The target is a cupin type-2 domain-containing protein from Pseudomonadota, and the binder is an antibody Fv. Every structure and binding outcome here comes from computational prediction, with nothing measured in the laboratory.

Target sequence: MPNLLADIPADLPQELFQTLFSGSAGFRVERIVSRGHASPEDFWYDQDEHEWVLLLAGAAELAYADPPRHQQLAPGDAVLIPAHCRHRVAWTTPAQDSVWLAVFFSEK

Starting design: VH: QVQLVQSGAEVKKPGASVKVSCETSGYRGDSLGISWVRQAPGHGLEWMGWISFGSGKTNYAQKLQGRVTMTTDTSTSTAYMELRSLRSDDTAVYYCARIQFRRFVLDYWGQGTLVTVSS VL: DIQMTQSPSSVSASVGDRVTITCRASQGVYENLAWFQHKPGKAPKLLIYAASILKSGVPSRFSGSGSGTDFTLTISSLQPEDFATYYCQQNLNNRATFGQGTRLEIK

Modelled complex:
Amino acid sequence: MPNLLADIPADLPQELFQTLFSGSAGFRVERIVSRGHASPEDFWYDQDEHEWVLLLAGAAELAYADPPRHQQLAPGDAVLIPAHCRHRVAWTTPAQDSVWLAVFFSEK
Amino acid sequence: QVQLVQSGAEVKKPGASVKVSCETSGYRGDSLGISWVRQAPGHGLEWMGWISFGSGKTNYAQKLQGRVTMTTDTSTSTAYMELRSLRSDDTAVYYCARIQFRRFVLDYWGQGTLVTVSS
Amino acid sequence: DIQMTQSPSSVSASVGDRVTITCRASQGVYENLAWFQHKPGKAPKLLIYAASILKSGVPSRFSGSGSGTDFTLTISSLQPEDFATYYCQQNLNNRATFGQGTRLEIK
């Protein structure tokens, strides 16, 4: 898909994750689309990979567990989430699609 | 190390109930979710449902709705699955598995608990 | 609930063979599909999630592909420890459904 803001399904019962490309050295790039979706309050993501994420459109809020804090995101904002940093999507705007570019990688 | 340790094997009569425990350890902070999966002899894996540790929210397989109750005890990091009105076809190995969010993937599993239902 | 149909029901193969197992969902699940390996007397083991992402520690001879309704698990060069039953599992909408399983046996 050449334009990450295009070709978004009309029906999104949950966040959409699409692999754009990956490398054999252990990285991948994904498009993530949210539409008012949020992680359940007590569900935390604890991933083995580092995640660099860029918000391309929409609006969102991330929450972190250790220590507790929130981070609001607008288009153009990027965040590096280290491996095993417990986080969740606290909120995404239901008013439009929030489109994310995510890079998942591990250190050598 | 992430570990899920289940309670021991059980033998029950038809009509009884069974409650299987799943004690979690080796990961930090509040627990994620726990899914329950069973396998009857000669059959494949069957998803039973899940529970969130924090909220206690549950989601049950349609086939088991009304007969299954899942609960948690956050002070002991333990999830429970209770199956009521047991029938012989409930004989199975029952597994708990950790749900990794945001994708609801079952990444770590307990050792399994054999429940035998016989008269 | 979404039904998952695996094919074939069983495969007889030799060490070193390339093995392909397919899974079809009754409706689209995007990339919300996982593959599990299950050996008698052991808990199921996650191999692949999100259709194609290899779980940490799983050998690179395992690969997954597909999206929507049609998915494939491939073992590029079968090893003795790979003889097991394989299950696909969809996980759309915070619910799960397993395929019926594919038994991989030594020829």

Antibody residues are marked HC (heavy chain) or LC (light chain) and numbered sequentially along each chain; unmarked residues belong to the target.

At the start, HC Trp50, HC Ser52 and HC Phe101 gather around Phe43 on a target loop. In CDR-H3, HC Gln100 hydrogen-bonds to the Asp46 backbone, while HC Arg102 and HC Arg103 lie against Phe17, the latter also forming a salt bridge with Glu30. The light chain covers parts of the stretch from Pro9 to Thr19 and reaches Arg28. Each round is compared with the reference, the best design so far.

What happens with HC Ser55→Arg/LC Tyr30→Gly? The CDR-H2 serine grazes Asp42, and the CDR-L1 tyrosine rests on Pro9 and Leu16. The variant is a poorer predicted binder, with no reliable pose. Glycine offers no side chain to cover that hydrophobic patch, which may contribute, although the arginine could also be responsible.

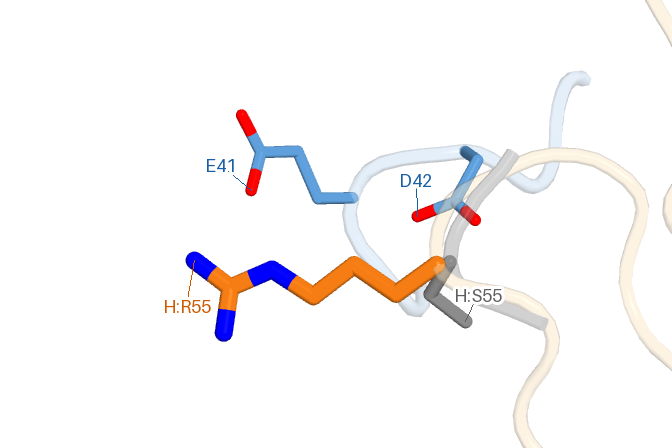
HC Ser55→Arg near Glu41 and Asp42, with the old side chain gray, the new one orange and target residues blue. Dashes in these pictures mark polar contacts in a single prediction; the discussion ignores those that don't recur across predictions.

How does HC Arg103→Tyr/LC Ile53→Leu fare? The arginine touches Phe17 and pairs with Glu30, close to the like-charged Arg28, which the CDR-L2 isoleucine contacts. These changes are expected to hurt, and the pose becomes uncertain. Losing the salt bridge is a plausible cause, since leucine preserves much of isoleucine's character.

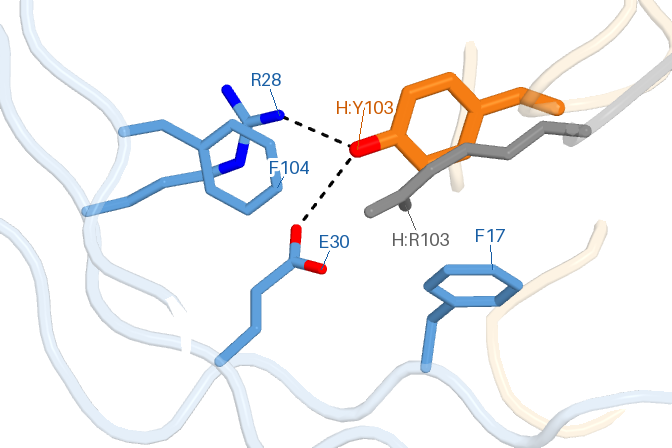
HC Arg103→Tyr with Phe17, Arg28, Glu30 and Phe104.

What about HC Gly29→Ile/HC Phe53→Tyr, in CDR-H1 and CDR-H2? Neither original residue keeps steady contact with the target. Predicted binding is essentially unchanged. The replacements also stay clear of the target, which probably explains the indifference.

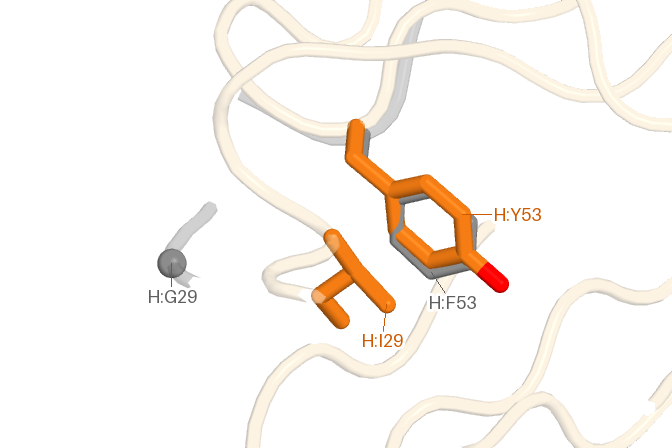
HC Gly29→Ile/HC Phe53→Tyr, with no target residue near enough to draw.

Where does HC Gly29→Asp/LC Leu92→Pro lead? The glycine has no lasting contact, and the CDR-L3 leucine only brushes Gln14. The result is a poorer predicted binder without a dependable pose. Lost contacts explain little here, but proline restricts the backbone and might disturb neighboring LC Asn93, which holds Pro13 and Gln14.

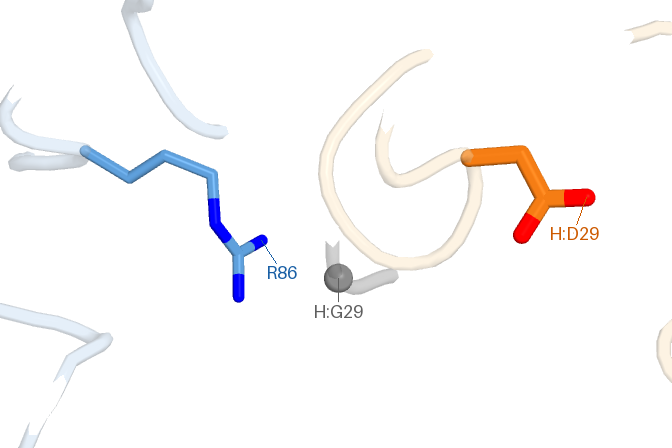
HC Gly29→Asp near Arg86.

What does HC Phe101→Tyr/LC Ile53→Glu do? The phenylalanine lies against Phe43, and the isoleucine against Arg28. The pair is expected to hurt, and no convincing pose emerges. Glutamate might have paired with Arg28, but it also replaces a nonpolar contact and brings negative charge toward Glu30. The effects of the two changes cannot be separated.

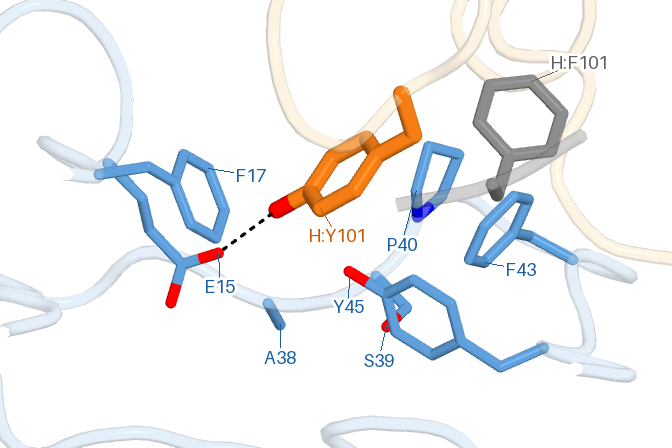
HC Phe101→Tyr among target residues including Phe17, Pro40, Phe43 and Tyr45.

How about HC Ser52→Asn/LC Tyr30→Asn/LC Asn93→Gly? In order, the old residues touch Phe43, the Pro9 and Leu16 patch, and Pro13, with LC Asn93 adding a backbone hydrogen bond to Gln14. This is a poorer predicted binder, and its placement is unresolved. Altering three contact sites together may remove too much support.

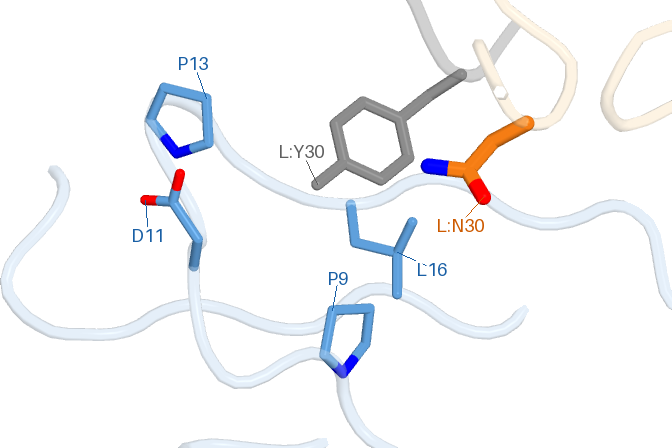
LC Tyr30→Asn with Pro9, Asp11, Pro13 and Leu16.

What follows from HC Arg28→Asn/HC Gly29→Arg? In CDR-H1, the arginine skims the target's Arg86, and the glycine has no regular partner. Shifting the charge along by one position is expected to hurt, and leaves no trustworthy pose. Such sparse contacts do not account for the result.

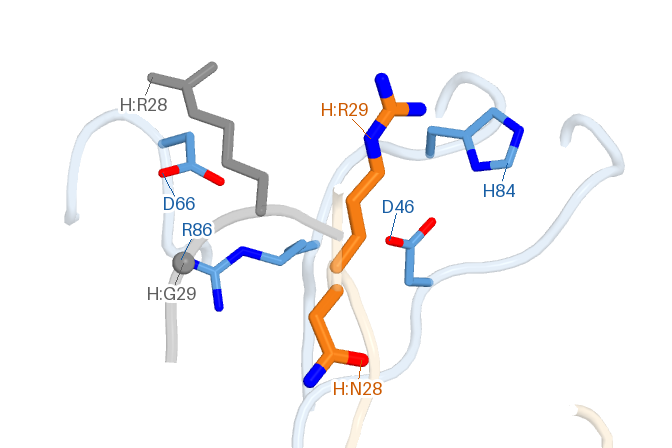
HC Arg28→Asn/HC Gly29→Arg near Asp46, Asp66, His84 and Arg86.

What comes of HC Arg103→Gln/LC Tyr30→Ser? The arginine engages Phe17 and Glu30, while the tyrosine covers Pro9 and Leu16. The design comes out a poorer predicted binder and finds no settled pose. Glutamine can hydrogen-bond but cannot form a salt bridge, and serine covers little surface, so either loss could matter.

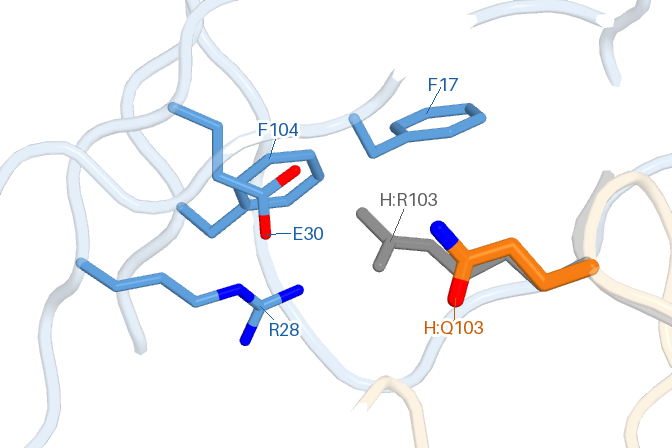
HC Arg103→Gln with Phe17, Arg28, Glu30 and Phe104.

What is the effect of HC Ile99→Leu/LC Ile53→Leu/LC Asn94→Tyr? The CDR-H3 isoleucine has no steady target contact, LC Ile53 meets Arg28, and the CDR-L3 asparagine just reaches Gln14. This trio makes a better predicted binder and becomes the reference.

The pose shifts, and LC Tyr94 lies against Phe43. LC Leu53 keeps the Arg28 contact, while HC Leu99 stays out of the interface. HC Arg102 trades Phe17 for Phe104 and a hydrogen bond to Gln47, and HC Gln100 loses its bond to Asp46. The added aromatic contact may contribute, though no change is tested alone.

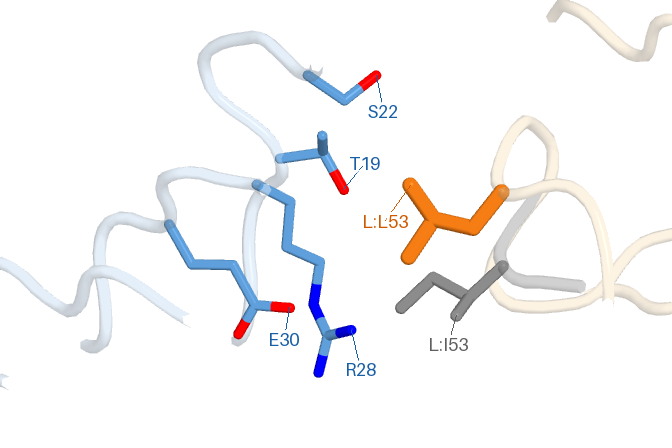
LC Ile53→Leu with Thr19, Ser22, Arg28 and Glu30.

How does HC Gly33→Phe/HC Phe101→Tyr compare? The CDR-H1 glycine makes no consistent contact, and the phenylalanine sits on Phe43. Together the changes are expected to help, and both are carried forward.

In another shift of pose, HC Phe33 meets Phe43, and HC Tyr101 touches both Pro40 and Phe43. HC Asp30 gains contacts with Phe43 and Tyr45 and bonds to the Asp46 backbone, while HC Arg102 releases Gln47 and Glu51. Fuller coverage of this aromatic loop is a likely benefit. HC Tyr101 also appeared in an earlier setback, so its value may depend on its surroundings.

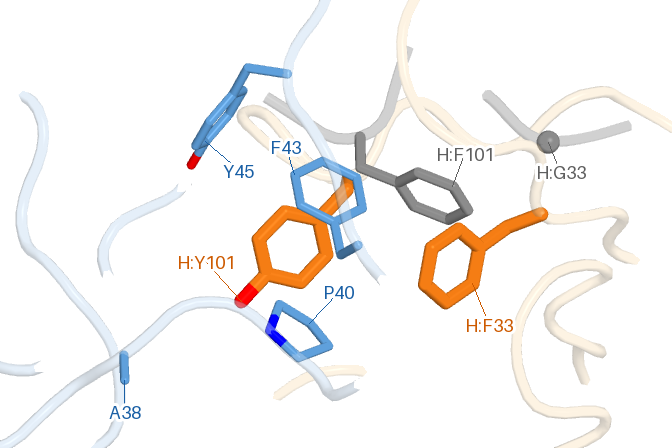
HC Gly33→Phe/HC Phe101→Tyr with Ala38, Pro40, Phe43 and Tyr45.

What would HC Phe33→Ile/HC Arg102→Lys do? The phenylalanine contacts Phe43; the arginine now lies against Phe17, Tyr45 and Phe104 and pairs with Glu30. The variant is about as good a predicted binder as the reference, which stays. HC Ile33 still touches Phe43, and HC Lys102 keeps Phe17 and Tyr45 while bonding to Glu51 and His87. As the pose moves, HC Asp30 exchanges its loop contacts for a salt bridge with Arg86, so gains and losses seem to balance.

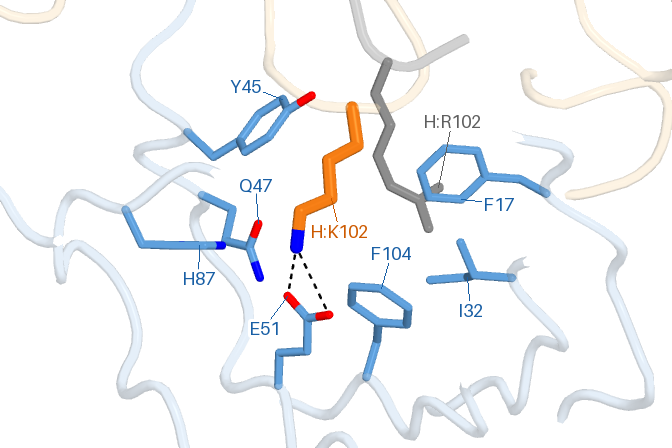
HC Arg102→Lys among target residues including Phe17, Tyr45, Glu51 and His87.

And HC Tyr101→Phe/HC Arg103→Tyr? The tyrosine spans Pro40 and Phe43, and the arginine holds Phe17 and Glu30. This makes a much poorer predicted binder, with no credible pose. Phenylalanine was workable at HC 101 in earlier references, so suspicion falls mainly on losing the arginine.

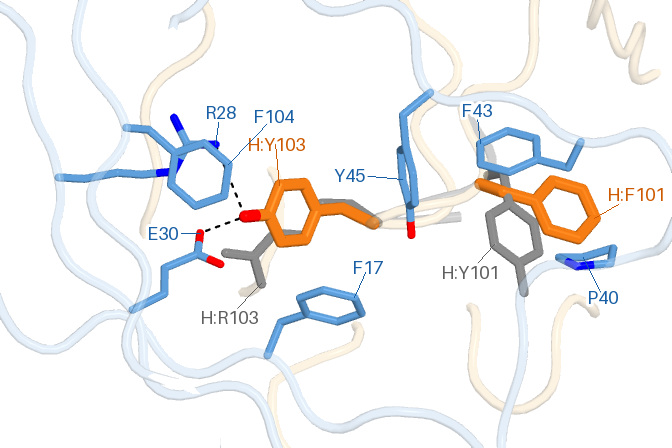
HC Tyr101→Phe/HC Arg103→Tyr with target residues including Phe17, Glu30, Pro40 and Phe43.

How does the target receive HC Arg102→Ile/HC Arg103→Ile/LC Leu92→Arg? Both arginines touch Phe17 and pair with Glu30, and the leucine now contacts Pro13. The set is expected to hurt badly, and its pose cannot be pinned down. Isoleucine is hydrophobic enough for an aromatic surface, but lacks the reach and charge that Glu30 appears to favor.

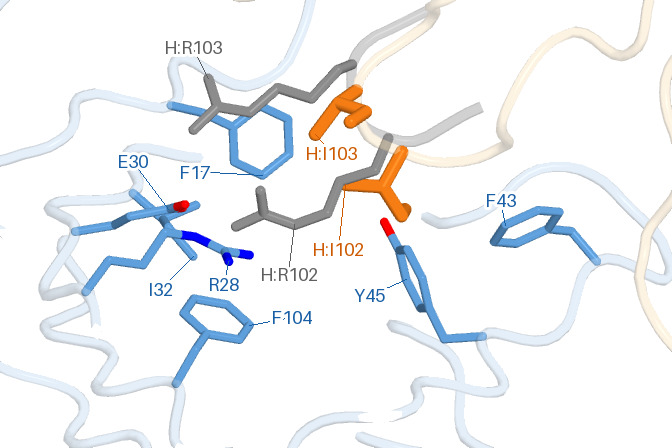
HC Arg102→Ile/HC Arg103→Ile with target residues including Phe17, Arg28, Glu30 and Tyr45.

What do we get from HC Gly54→Thr/LC Asn91→Gly? The CDR-H2 glycine lightly touches Asp42, as the CDR-L3 asparagine does Gln14. We get a better predicted binder, which takes over as the reference.

HC Thr54 only grazes Glu41 and Asp42, and LC Gly91 has no steady contact. Elsewhere, LC Glu31 gains contact with Gln18 and hydrogen bonds to Thr19, including its backbone, while HC Tyr101 leaves Phe43 and LC Tyr30 loses a bond to Asp11. The benefit may be indirect, through how the loops settle.

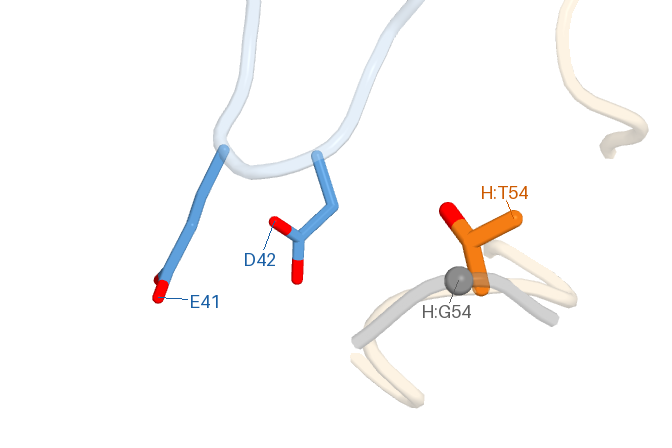
HC Gly54→Thr beside Glu41 and Asp42.

How will HC Gly29→Asn/HC Arg102→Lys/LC Tyr94→Pro turn out? The glycine is now at the edge of Asp46, the arginine contacts Phe17, Tyr45 and Glu30, and the tyrosine rests on Gln14. The combination is expected to hurt greatly, and no clear pose remains. Lysine was tolerated in another pairing, so proline constraining CDR-L3, or asparagine crowding CDR-H1, may matter more.

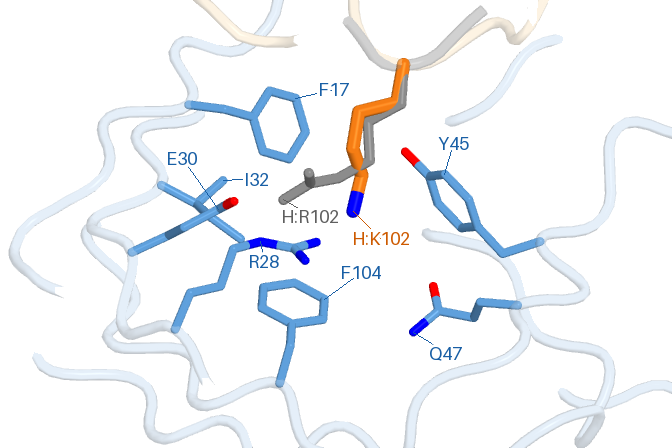
HC Arg102→Lys with target residues including Phe17, Arg28, Glu30 and Tyr45.

What about LC Tyr30→Asn/LC Leu92→Tyr? The tyrosine covers Pro9 and Leu16, and the leucine brushes Gln14. Predicted binding holds roughly level, and the reference stands. LC Asn30 keeps only Leu16, and LC Glu31 loses some of its hold on Thr19, but LC Tyr92 meets Pro13 and HC Tyr101 regains Phe43. These gains may compensate, suggesting that tyrosine is not indispensable at LC 30.

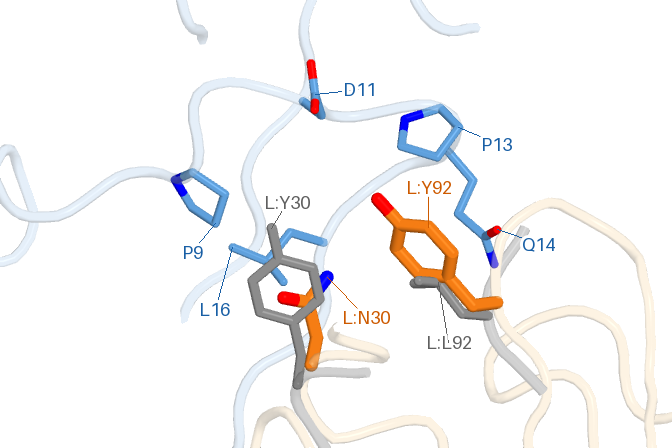
LC Tyr30→Asn/LC Leu92→Tyr with Pro9, Asp11, Pro13, Gln14 and Leu16.

What results from HC Ser31→Gly/HC Thr54→Tyr/HC Arg103→Lys? The CDR-H1 serine touches Phe43 and hydrogen-bonds to the backbone of Asp42 and Trp44. The threonine skims Glu41 and Asp42, and the arginine engages Phe17, Thr19 and Glu30. The outcome is a far poorer predicted binder.

The pose shifts, with HC Tyr54 against Trp44 and Arg86. HC Gly31 makes only glancing contacts, and HC Asp30 loses its hold on Phe43, Tyr45 and Asp46. HC Lys103 keeps the Glu30 salt bridge but neither Phe17 nor Thr19. Keeping the charge apparently cannot offset these losses.

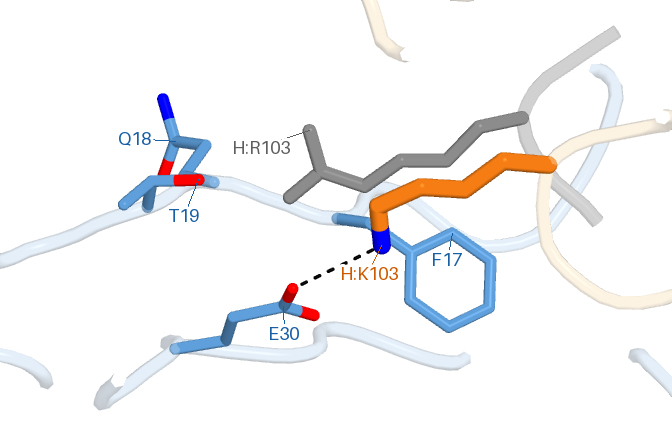
HC Arg103→Lys with Phe17, Gln18, Thr19 and Glu30.

What does HC Leu32→Tyr/HC Arg103→Tyr bring? The CDR-H1 leucine has no stable target contact, while the arginine holds Phe17, Thr19 and Glu30. The pair is expected to hurt severely. HC Tyr32 remains off the target, and HC Tyr103 hydrogen-bonds to Arg28 and Glu30 but gives up the salt bridge, Phe17 and Thr19. HC Phe33 also leaves Phe43, and LC Glu31 loosens from Thr19. Neutral hydrogen bonds seem a poor substitute for arginine's combined roles, though HC Tyr32 may also disturb its loop.

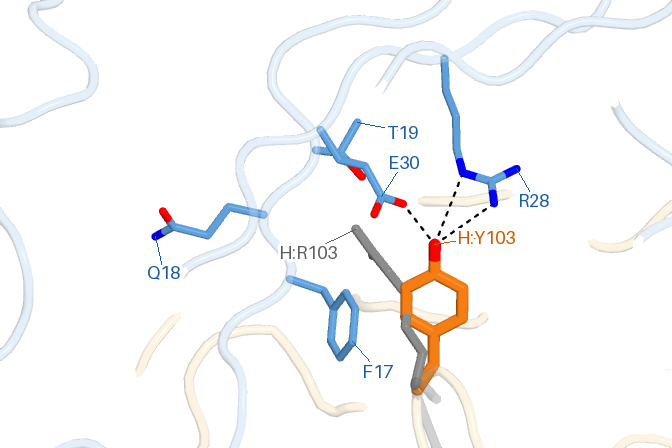
HC Arg103→Tyr with Phe17, Gln18, Thr19, Arg28 and Glu30.

The best design overall carries HC Gly33→Phe/HC Gly54→Thr/HC Ile99→Leu/HC Phe101→Tyr/LC Ile53→Leu/LC Asn91→Gly/LC Asn94→Tyr. It is a far better predicted binder than the start, with moderate confidence in its modelled interface.

Final design: VH: QVQLVQSGAEVKKPGASVKVSCETSGYRGDSLFISWVRQAPGHGLEWMGWISFTSGKTNYAQKLQGRVTMTTDTSTSTAYMELRSLRSDDTAVYYCARLQYRRFVLDYWGQGTLVTVSS VL: DIQMTQSPSSVSASVGDRVTITCRASQGVYENLAWFQHKPGKAPKLLIYAASLLKSGVPSRFSGSGSGTDFTLTISSLQPEDFATYYCQQGLNYRATFGQGTRLEIK

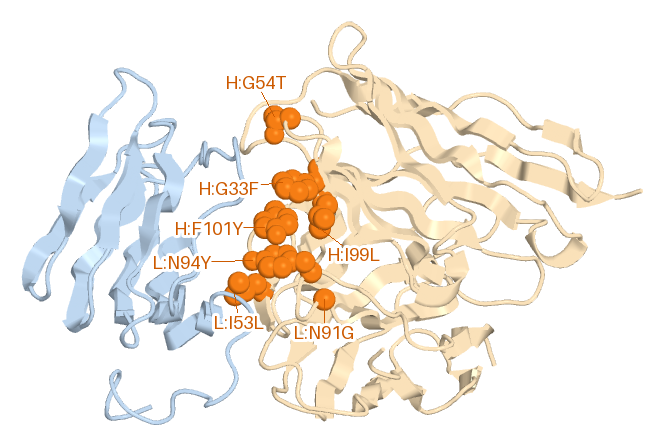
The final complex, with the target pale blue, the binder pale orange and side chains that differ from the start as orange spheres.

So what does this target want? The predictions favor long, positively charged side chains at HC 102 and HC 103 that lie against Phe17 and reach Glu30. Arginine looks especially valuable at HC 103, where every replacement accompanied poorer predicted binding, although always alongside other changes.

Along the loop from Pro40 to Asp46, the predictions favor a hydrophobic side chain at HC 33 against Phe43, an aromatic ring at HC 101, and short polar residues at HC 30 and HC 31 that bond to the target's backbone. On the light chain, they favor glutamate at LC 31 for Thr19, asparagine at LC 93 for Pro13 and Gln14, tyrosine at LC 94, and a ring at LC 30 or LC 92 to cover Pro9 or Pro13.

They argue against stripping the CDR-H3 arginines of their charge and, more tentatively, against proline in CDR-L3, polar or charged residues at HC 29, and shrinking several contact residues at once.